Q: The target is an Ig-like domain-containing protein from Streptomyces, with this sequence: MFTRRLRTARTTLAAAAVLTAAALAPVAHATTPGEGSTTLLACAGTVESTYSPGLTYAPKPTAIRSRALVGCPLSLGSKVTSATFGGSSSGTLSCLTGPASGTLTFDWNDGGTSTAFITSAASLRPNGNIVTASTGTIKSGKFKGATVVTEVTLLASSLSACLTPQGLTSASGPTTVTIVGLATGHGHGHGHGHGHGHGHGHGHGDKPKHED

The starting minibinder is: MKIEIEYKEKNLTLEEFEKESREYYERLKKKFPNNITAIKEKNALIIFYKDGDTDRAVVFQYQGGKTYIYDFVFR

A model of the two together, with the target as the first chain:
């Protein structure tokens, strides 16, 4: 018994699916390093992924291959300005769930490379996009030992393929990369070392809260 | 650091995609002539520029008769 003013939507749905621009709210990606860490590199660009078998809403064992192109306007201590990266991952996946693990390889514009093992999880955003965050440590090459975080967005408009018999076999979307290095020492560097007693709740002078 | 993203889609032919992305780059280059670069591939154009102290990127990507436009802000 609710309103049915809605029938015109059918003839424009193909155009409306194209115009998922209605979900234009900015989505901040939580790739920001925590307190005491340093961003060594920040990149943005685009990624193409393939899924075998294609993703549906039924979770199943799936292989992912990906290739991305990014530029890196922010770097500290390196001359990297762009990269390609890609890799292979697998997990029990649907269009909504994405616990996966695998390997990423980065080819930096300066000729260097990096390899990371990553784990990934997907989340549904309010605008209907699926954001997959991948986190890992760089195991070899440039930035070895640093934490890498990537985000890949599967646009809501791509999800219609999830309802087809073949499923979503490929997609492209925006991606970000953040590489986070060792924090500088000023997180814990002030002399909390007067030790027992009076530096803290029962101590004098101390104090974690009144240092900086 | 936060990277904020806005996106939109347009129905463009491949020729229209190439024209609109190139024209967008040329407009940005006029506004930011000393702080702009671009990376081009077959179906993608990635533009990086500095607007004051803010790093930004715009990506044009063509796939399946659609053009996707991503606008990134590095905070």
């Amino acid at each position: 018994m609710f309103t049915r003013r809605l029938r015109t939507a059918r003839t424009t749905l193909a155009a409306a699916a194209v115009l998922t621009a209605a979900a234009l709210a900015p989505v901040a990606h939580a790739t920001t390093p925590g307190e005491g860490s340093t961003t060594l590199l920040a990149c943005a660009g685009t990624v193409e992924s393939t899924y075998s078998p294609g993703l549906t809403y039924a979770p199943k064992p799936t292989a992912i291959r990906s290739r991305a192109l990014v530029g890196c306007p922010l770097s500290l201590g390196s001359k990297v300005t762009s990269a390609t990266f890609g890799g292979s991952s697998s997990g029990t996946l649907s269009c909504l769930t994405g616990p996966a693990s695998g390997t990423l390889t980065f080819d930096w514009n300066d000729g260097g490379t990096s390899t990371a093992f990553i784990t990934s999880a997907a989340s549904l955003r309010p605008n209907g996009n699926i954001v997959t965050a991948s986190t890992g440590t760089i195991k070899s090459g440039k930035f070895k030992g640093a934490t890498v975080v990537t985000e890949v967005t599967l646009l809501a408009s791509s999800l219609s393929a999830c309802l087809t018999p073949q499923g979503l076999t490929s997609a492209s979307g925006p991606t970000t990369v953040t590489i986070v290095g060792l924090a500088t020492g000023h997180g814990h560097g002030h002399g909390h070392g007067h030790g027992h007693g009076h530096g803290h709740g029962h101590g004098h002078g101390d104090k974690p809260k009144h240092e900086d | 650091m936060k990277i904020e993203i806005e996106y939109k889609e347009k129905n463009l032919t491949l020729e229209e995609f190439e024209k609109e992305s190139r024209e967008y780059y040329e407009r940005l280059k006029k506004k930011f002539p000393n702080n702009i670069t671009a990376i081009k591939e077959k179906n993608a154009l990635i533009i990086f520029y500095k607007d004051g102290d803010t790093d930004r990127a715009v990506v044009f990507q063509y796939q399946g008769g659609k053009t996707y436009i991503y606008d990134f802000v590095f905070r």

A: Every structure and binding effect described here is computed rather than measured.

Q: Is the predicted effect of D55P on affinity enhancing, neutral or detrimental?

A: Enhancing. In binder strand 4, D55 lies against target P73, while proline reaches both P73 and L74. The binder shifts, bringing its F48 against target C72. A nonpolar ring probably suits this greasy loop better than a charged carboxylate. This variant becomes the working design.

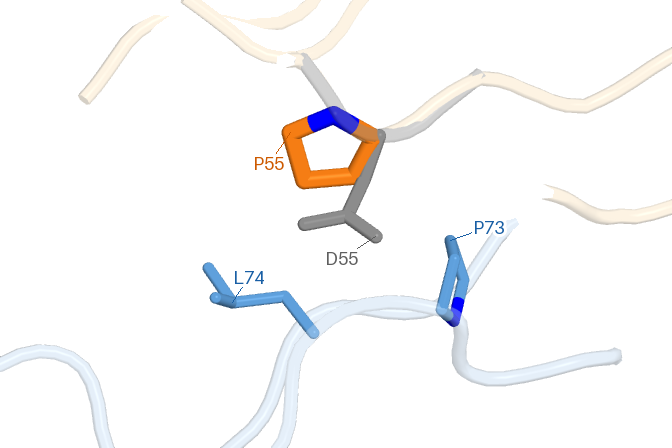
D55P beside target P73 and L74, with the old side chain gray, the new one orange and target residues blue, as in all close-ups. Here and below, any dashes link polar atoms that lie close in one sampled model; the discussion ignores those that don't recur across predictions.

Q: What happens to binding with M1I, E41L and Q63Y together?

A: It likely falls sharply. At the binder's N-terminus, I1 trades target A42 for T39 and keeps L74. In strand 2, L41 touches target L69 just as glutamate does. In strand 4, Y63 replaces a hydrogen bond to target S172 with bonds to S170 and A171. The binder moves and its F48 leaves target C72, but these contacts do not explain so large a drop. All three replacements are discarded.

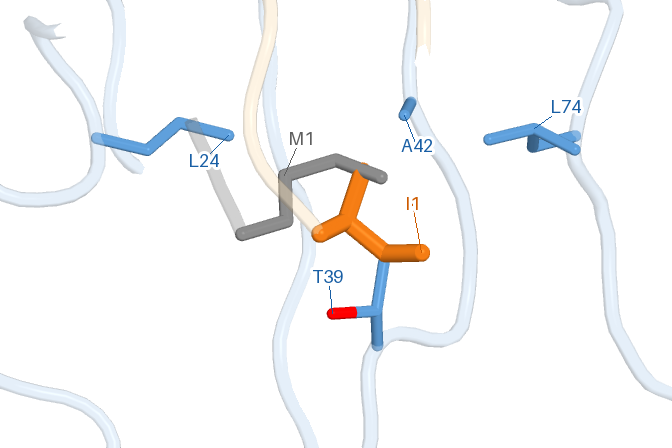
M1I with target T39, A42 and L74.

Q: If we swap in E20K, does the binder hold on any differently?

A: Yes, it is predicted to lose hold. Neither residue at this position in binder helix 1 steadily touches the target. The binder nevertheless shifts: its Y7 gains a hydrogen bond to target T153, Q61 loses one to T46, and F48 leaves C72. The charge reversal may act indirectly. E20 stays.

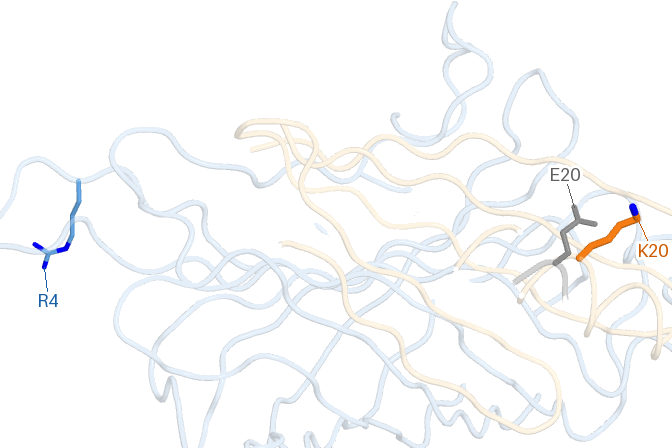
E20K with target R4.

Q: Is the Q61H variant worse at binding than the working design?

A: No, it is predicted to be better. In binder strand 4, Q61 touches and hydrogen-bonds to target T46. Histidine keeps this and engages E48 in both ways too, while binder Q63 settles against E48. A flat ring with polar nitrogens plausibly suits these neighboring polar side chains. H61 joins the working design.

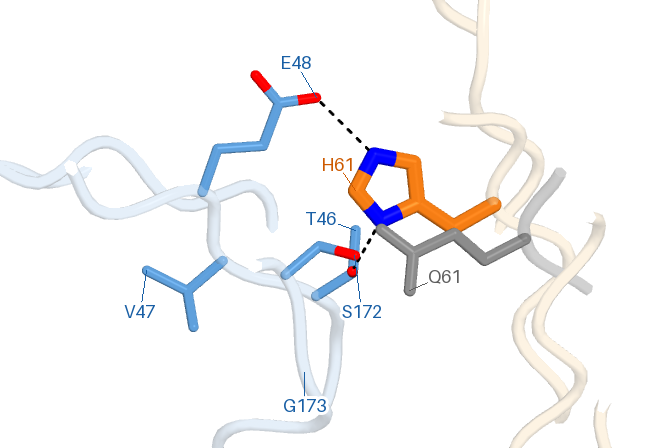
Q61H with target T46, E48 and S172.

Q: How would you classify the expected effect of Y70F on affinity?

A: Detrimental. In binder strand 5, either ring rests on target T46, G173 and P174. The binder moves and its F72 gains target G45, so the contacts offer no clear cause. The tyrosine hydroxyl may suit the partly polar surroundings. Y70 is retained.

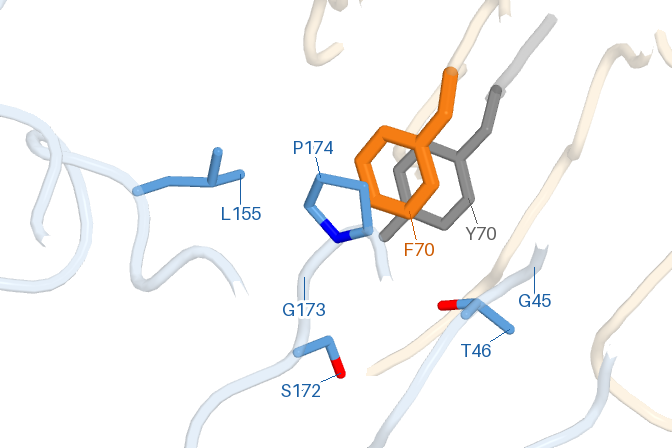
Y70F with target T46, G173 and P174.

Q: What becomes of binding in the M1Y, E41N and V59K variant?

A: It likely drops steeply, and no reliable bound arrangement emerges. In the working design, binder M1 touches target A42 and L74, E41 forms a salt bridge with R67, and V59 in strand 4 sits on G45 and T46. Asparagine cannot make that salt bridge, and lysine brings charge to a close-packed spot, but neither can be singled out. None of the three is kept.

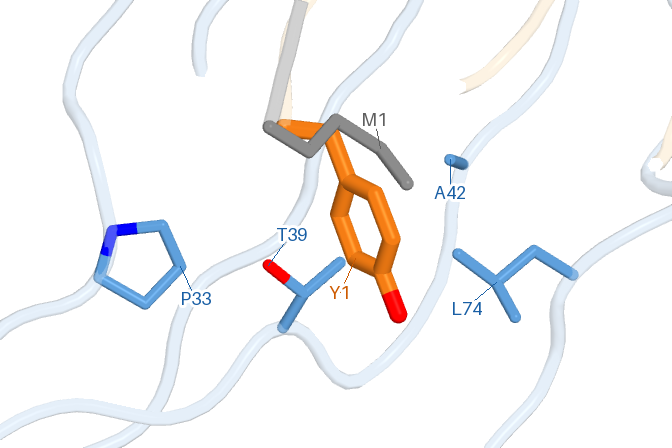
M1Y, laid onto the earlier pose, with target T39, A42 and L74.

Q: Do M1I, F72L and F74Y change the binder's hold?

A: Yes, the modelled hold is far weaker. In binder strand 5, F72 covers target A44, P174 and T176, and F74 covers A42, C43, A44 and P73. L72 only grazes A44, Y74 only brushes C43 and A44, and I1 loses A42. Binder E41 also loses its salt bridge to target R67. Eroded nonpolar packing is a plausible cause, though no single replacement is isolated. The working design stands.

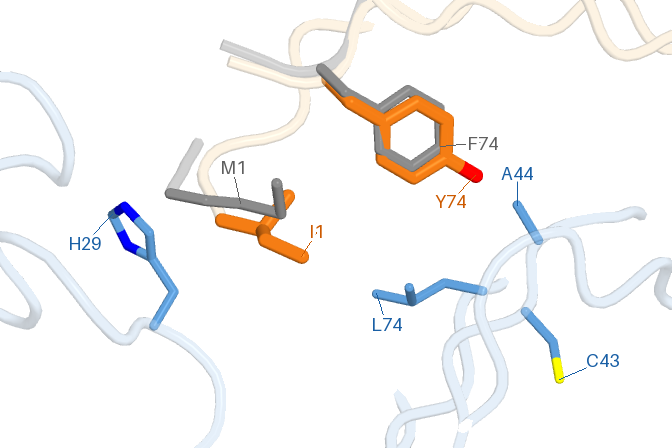
M1I and F74Y with target C43, A44 and L74.

Q: Does Y7W bind worse than the working design?

A: No, it is predicted to be equivalent. In binder strand 1, tryptophan lies against target N129 and L155 as tyrosine does, but lacks its hydrogen bond to N129. That bond may be dispensable, or the larger ring may compensate. Y7 stays.

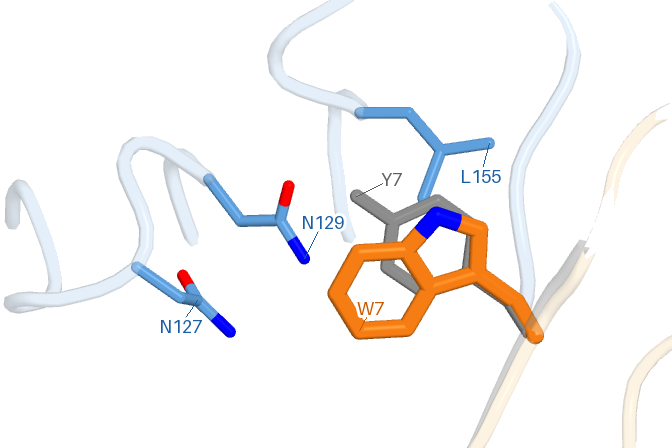
Y7W with target N127, N129 and L155.

Q: Are A44L, F72M and F74M together predicted to be enhancing, neutral or detrimental?

A: Strongly detrimental, with no trustworthy placement of the binder. Its own A44, in strand 3, only skims target T46 and L69, so leucine might crowd that spot. Flexible methionines may also cover the patch around target A44 less well than flat rings do. The causes cannot be separated, and the variant is dropped.

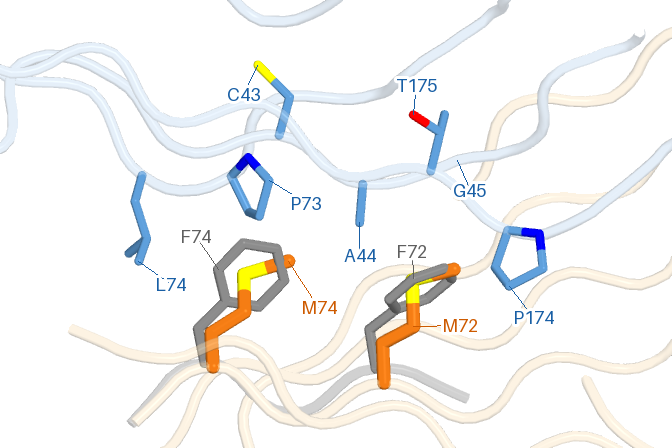
F72M and F74M with target C43, A44, P73 and P174.

Q: What happens to binding with M1Q?

A: It likely stays put. Glutamine touches target A42 and L74 just as methionine does, although binder F48 slips off target C72. This chain end apparently tolerates a polar side chain of similar length. M1 remains.

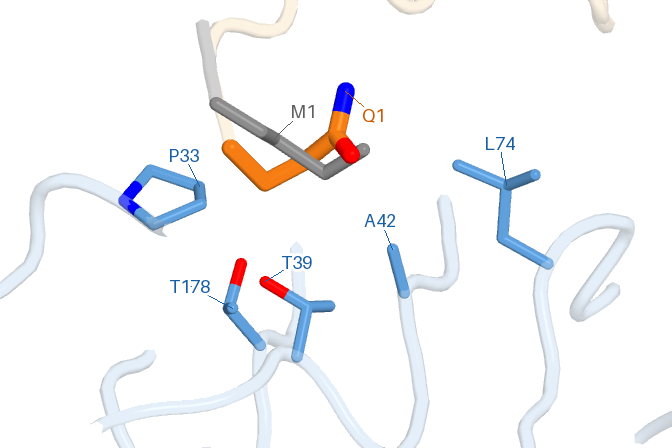
M1Q with target A42 and L74.

Q: If we swap in Y7F, N35D and Q63K, is the hold any different?

A: Yes, it is expected to loosen. Binder F7 keeps target L155 but loses N129. K63 gives up target E48 and S172 for a hydrogen bond to S170. Position 35, in a binder loop, makes no lasting contact either way. The lost interactions could matter, but their shares are unknown. Nothing carries forward.

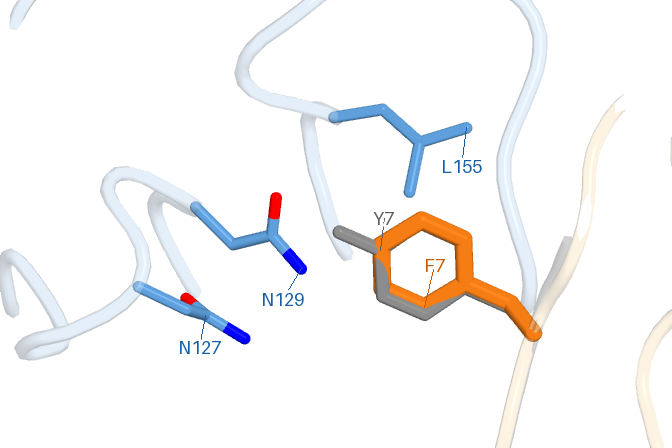
Y7F with target N127, N129 and L155.

Q: Is the variant with K8E, F48T and Q63F a worse binder than the working design?

A: No, it is predicted to be better. In binder strand 1, K8 has no steady partner, whereas E8 forms a salt bridge with target R10. F63 gives up the hydrogen bond to target S172 but spreads over E48, S170, A171 and S172. The smaller T48, in strand 3, keeps target G71 and P73 while releasing C72 and T81. The charge pair and broader ring contact may outweigh those losses, though none earns individual credit. All three enter the working design.

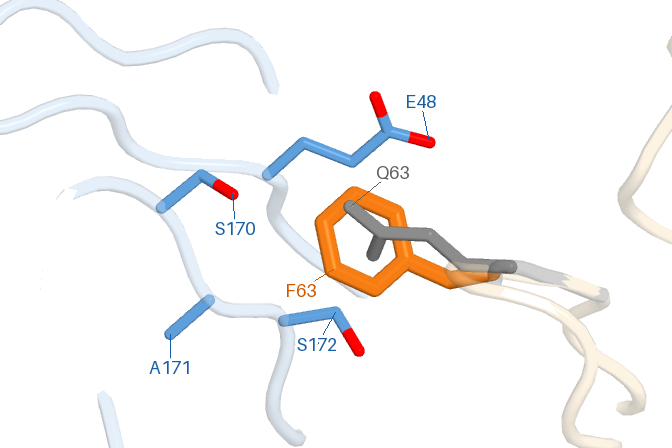
Q63F with target E48, S170, A171 and S172.

Q: Which way would you classify F74L for predicted affinity?

A: Neutral. Leucine keeps target A42 and P73 but loses C43 and A44. A smaller nonpolar group seems sufficient here, at least while binder F72 is present. The working design keeps F74.

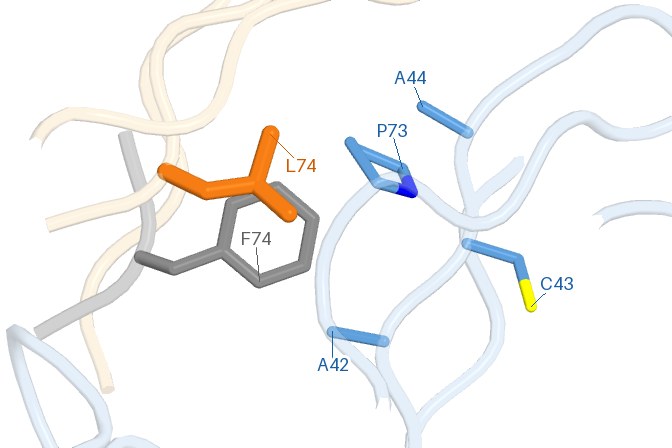
F74L with target A42, C43, A44 and P73.

Q: What does I3K do to binding?

A: It likely changes little. In binder strand 1, lysine preserves isoleucine's contact with target T176 and adds a salt bridge to E151. The binder shifts, however, and its F74 leaves target C43. These changes may cancel, or the bridge may be worth little in water. I3 stays.

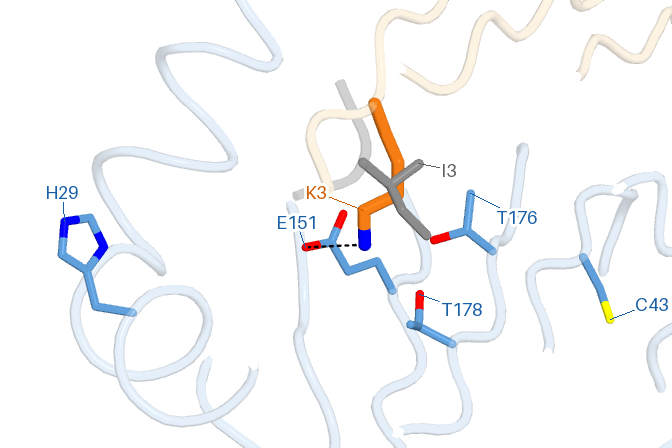
I3K with target E151 and T176.

Q: With Y7W, H61Y and F63R, does the binder hold on differently?

A: Not really; the prediction is much as before. Binder W7 keeps target L155 without the hydrogen bond to N129. Y61 still bonds to target E48 and touches T46, but no longer bonds to T46. R63 trades broad ring contact for a salt bridge with target E48 and a hydrogen bond to S170, while still touching A171. Gains and losses may balance, and the working design is unchanged.

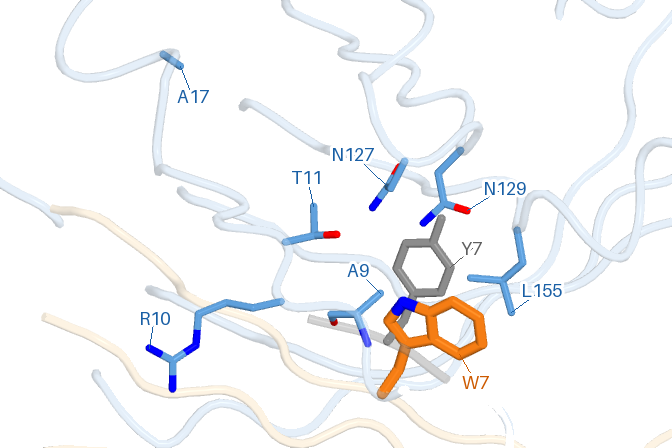
Y7W with target N127, N129 and L155.

Q: Which design comes out best overall?

A: The one carrying K8E, F48T, D55P, Q61H and Q63F, with far better predicted binding than the start and a confidently modelled interface: MKIEIEYEEKNLTLEEFEKESREYYERLKKKFPNNITAIKEKNALIITYKDGDTPRAVVFHYFGGKTYIYDFVFR

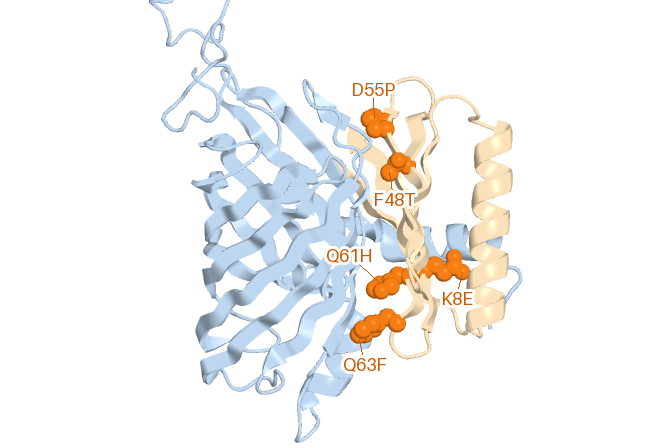
The final complex, with the target pale blue, the binder pale orange and side chains that differ from the start as orange spheres.

Q: What does this target want from a binder?

A: The predictions favor a sheet that lays nonpolar side chains across the target's strands and adjoining loop. Binder Y70 and F72 cover the area around target P174, V59 sits on G45 and T46, and I39 and I46 meet L69. Proline at binder position 55 suits target P73, and position 74 accepts phenylalanine or leucine.

Near target T46 and E48, they favor a hydrogen-bonding ring at binder position 61, with histidine the clearest case. F63 and E8, which pairs with target R10, are supported only together with T48. Binder E41 supplies another charge pair with target R67. Positions 1, 3 and 7 tolerate some variation.

The predictions argue against removing the Y70 hydroxyl, reversing the charge at binder position 20, or replacing F72 and F74 together, although that pair is only changed alongside other replacements. An extra salt bridge or hydrogen bond does not by itself ensure better predicted binding.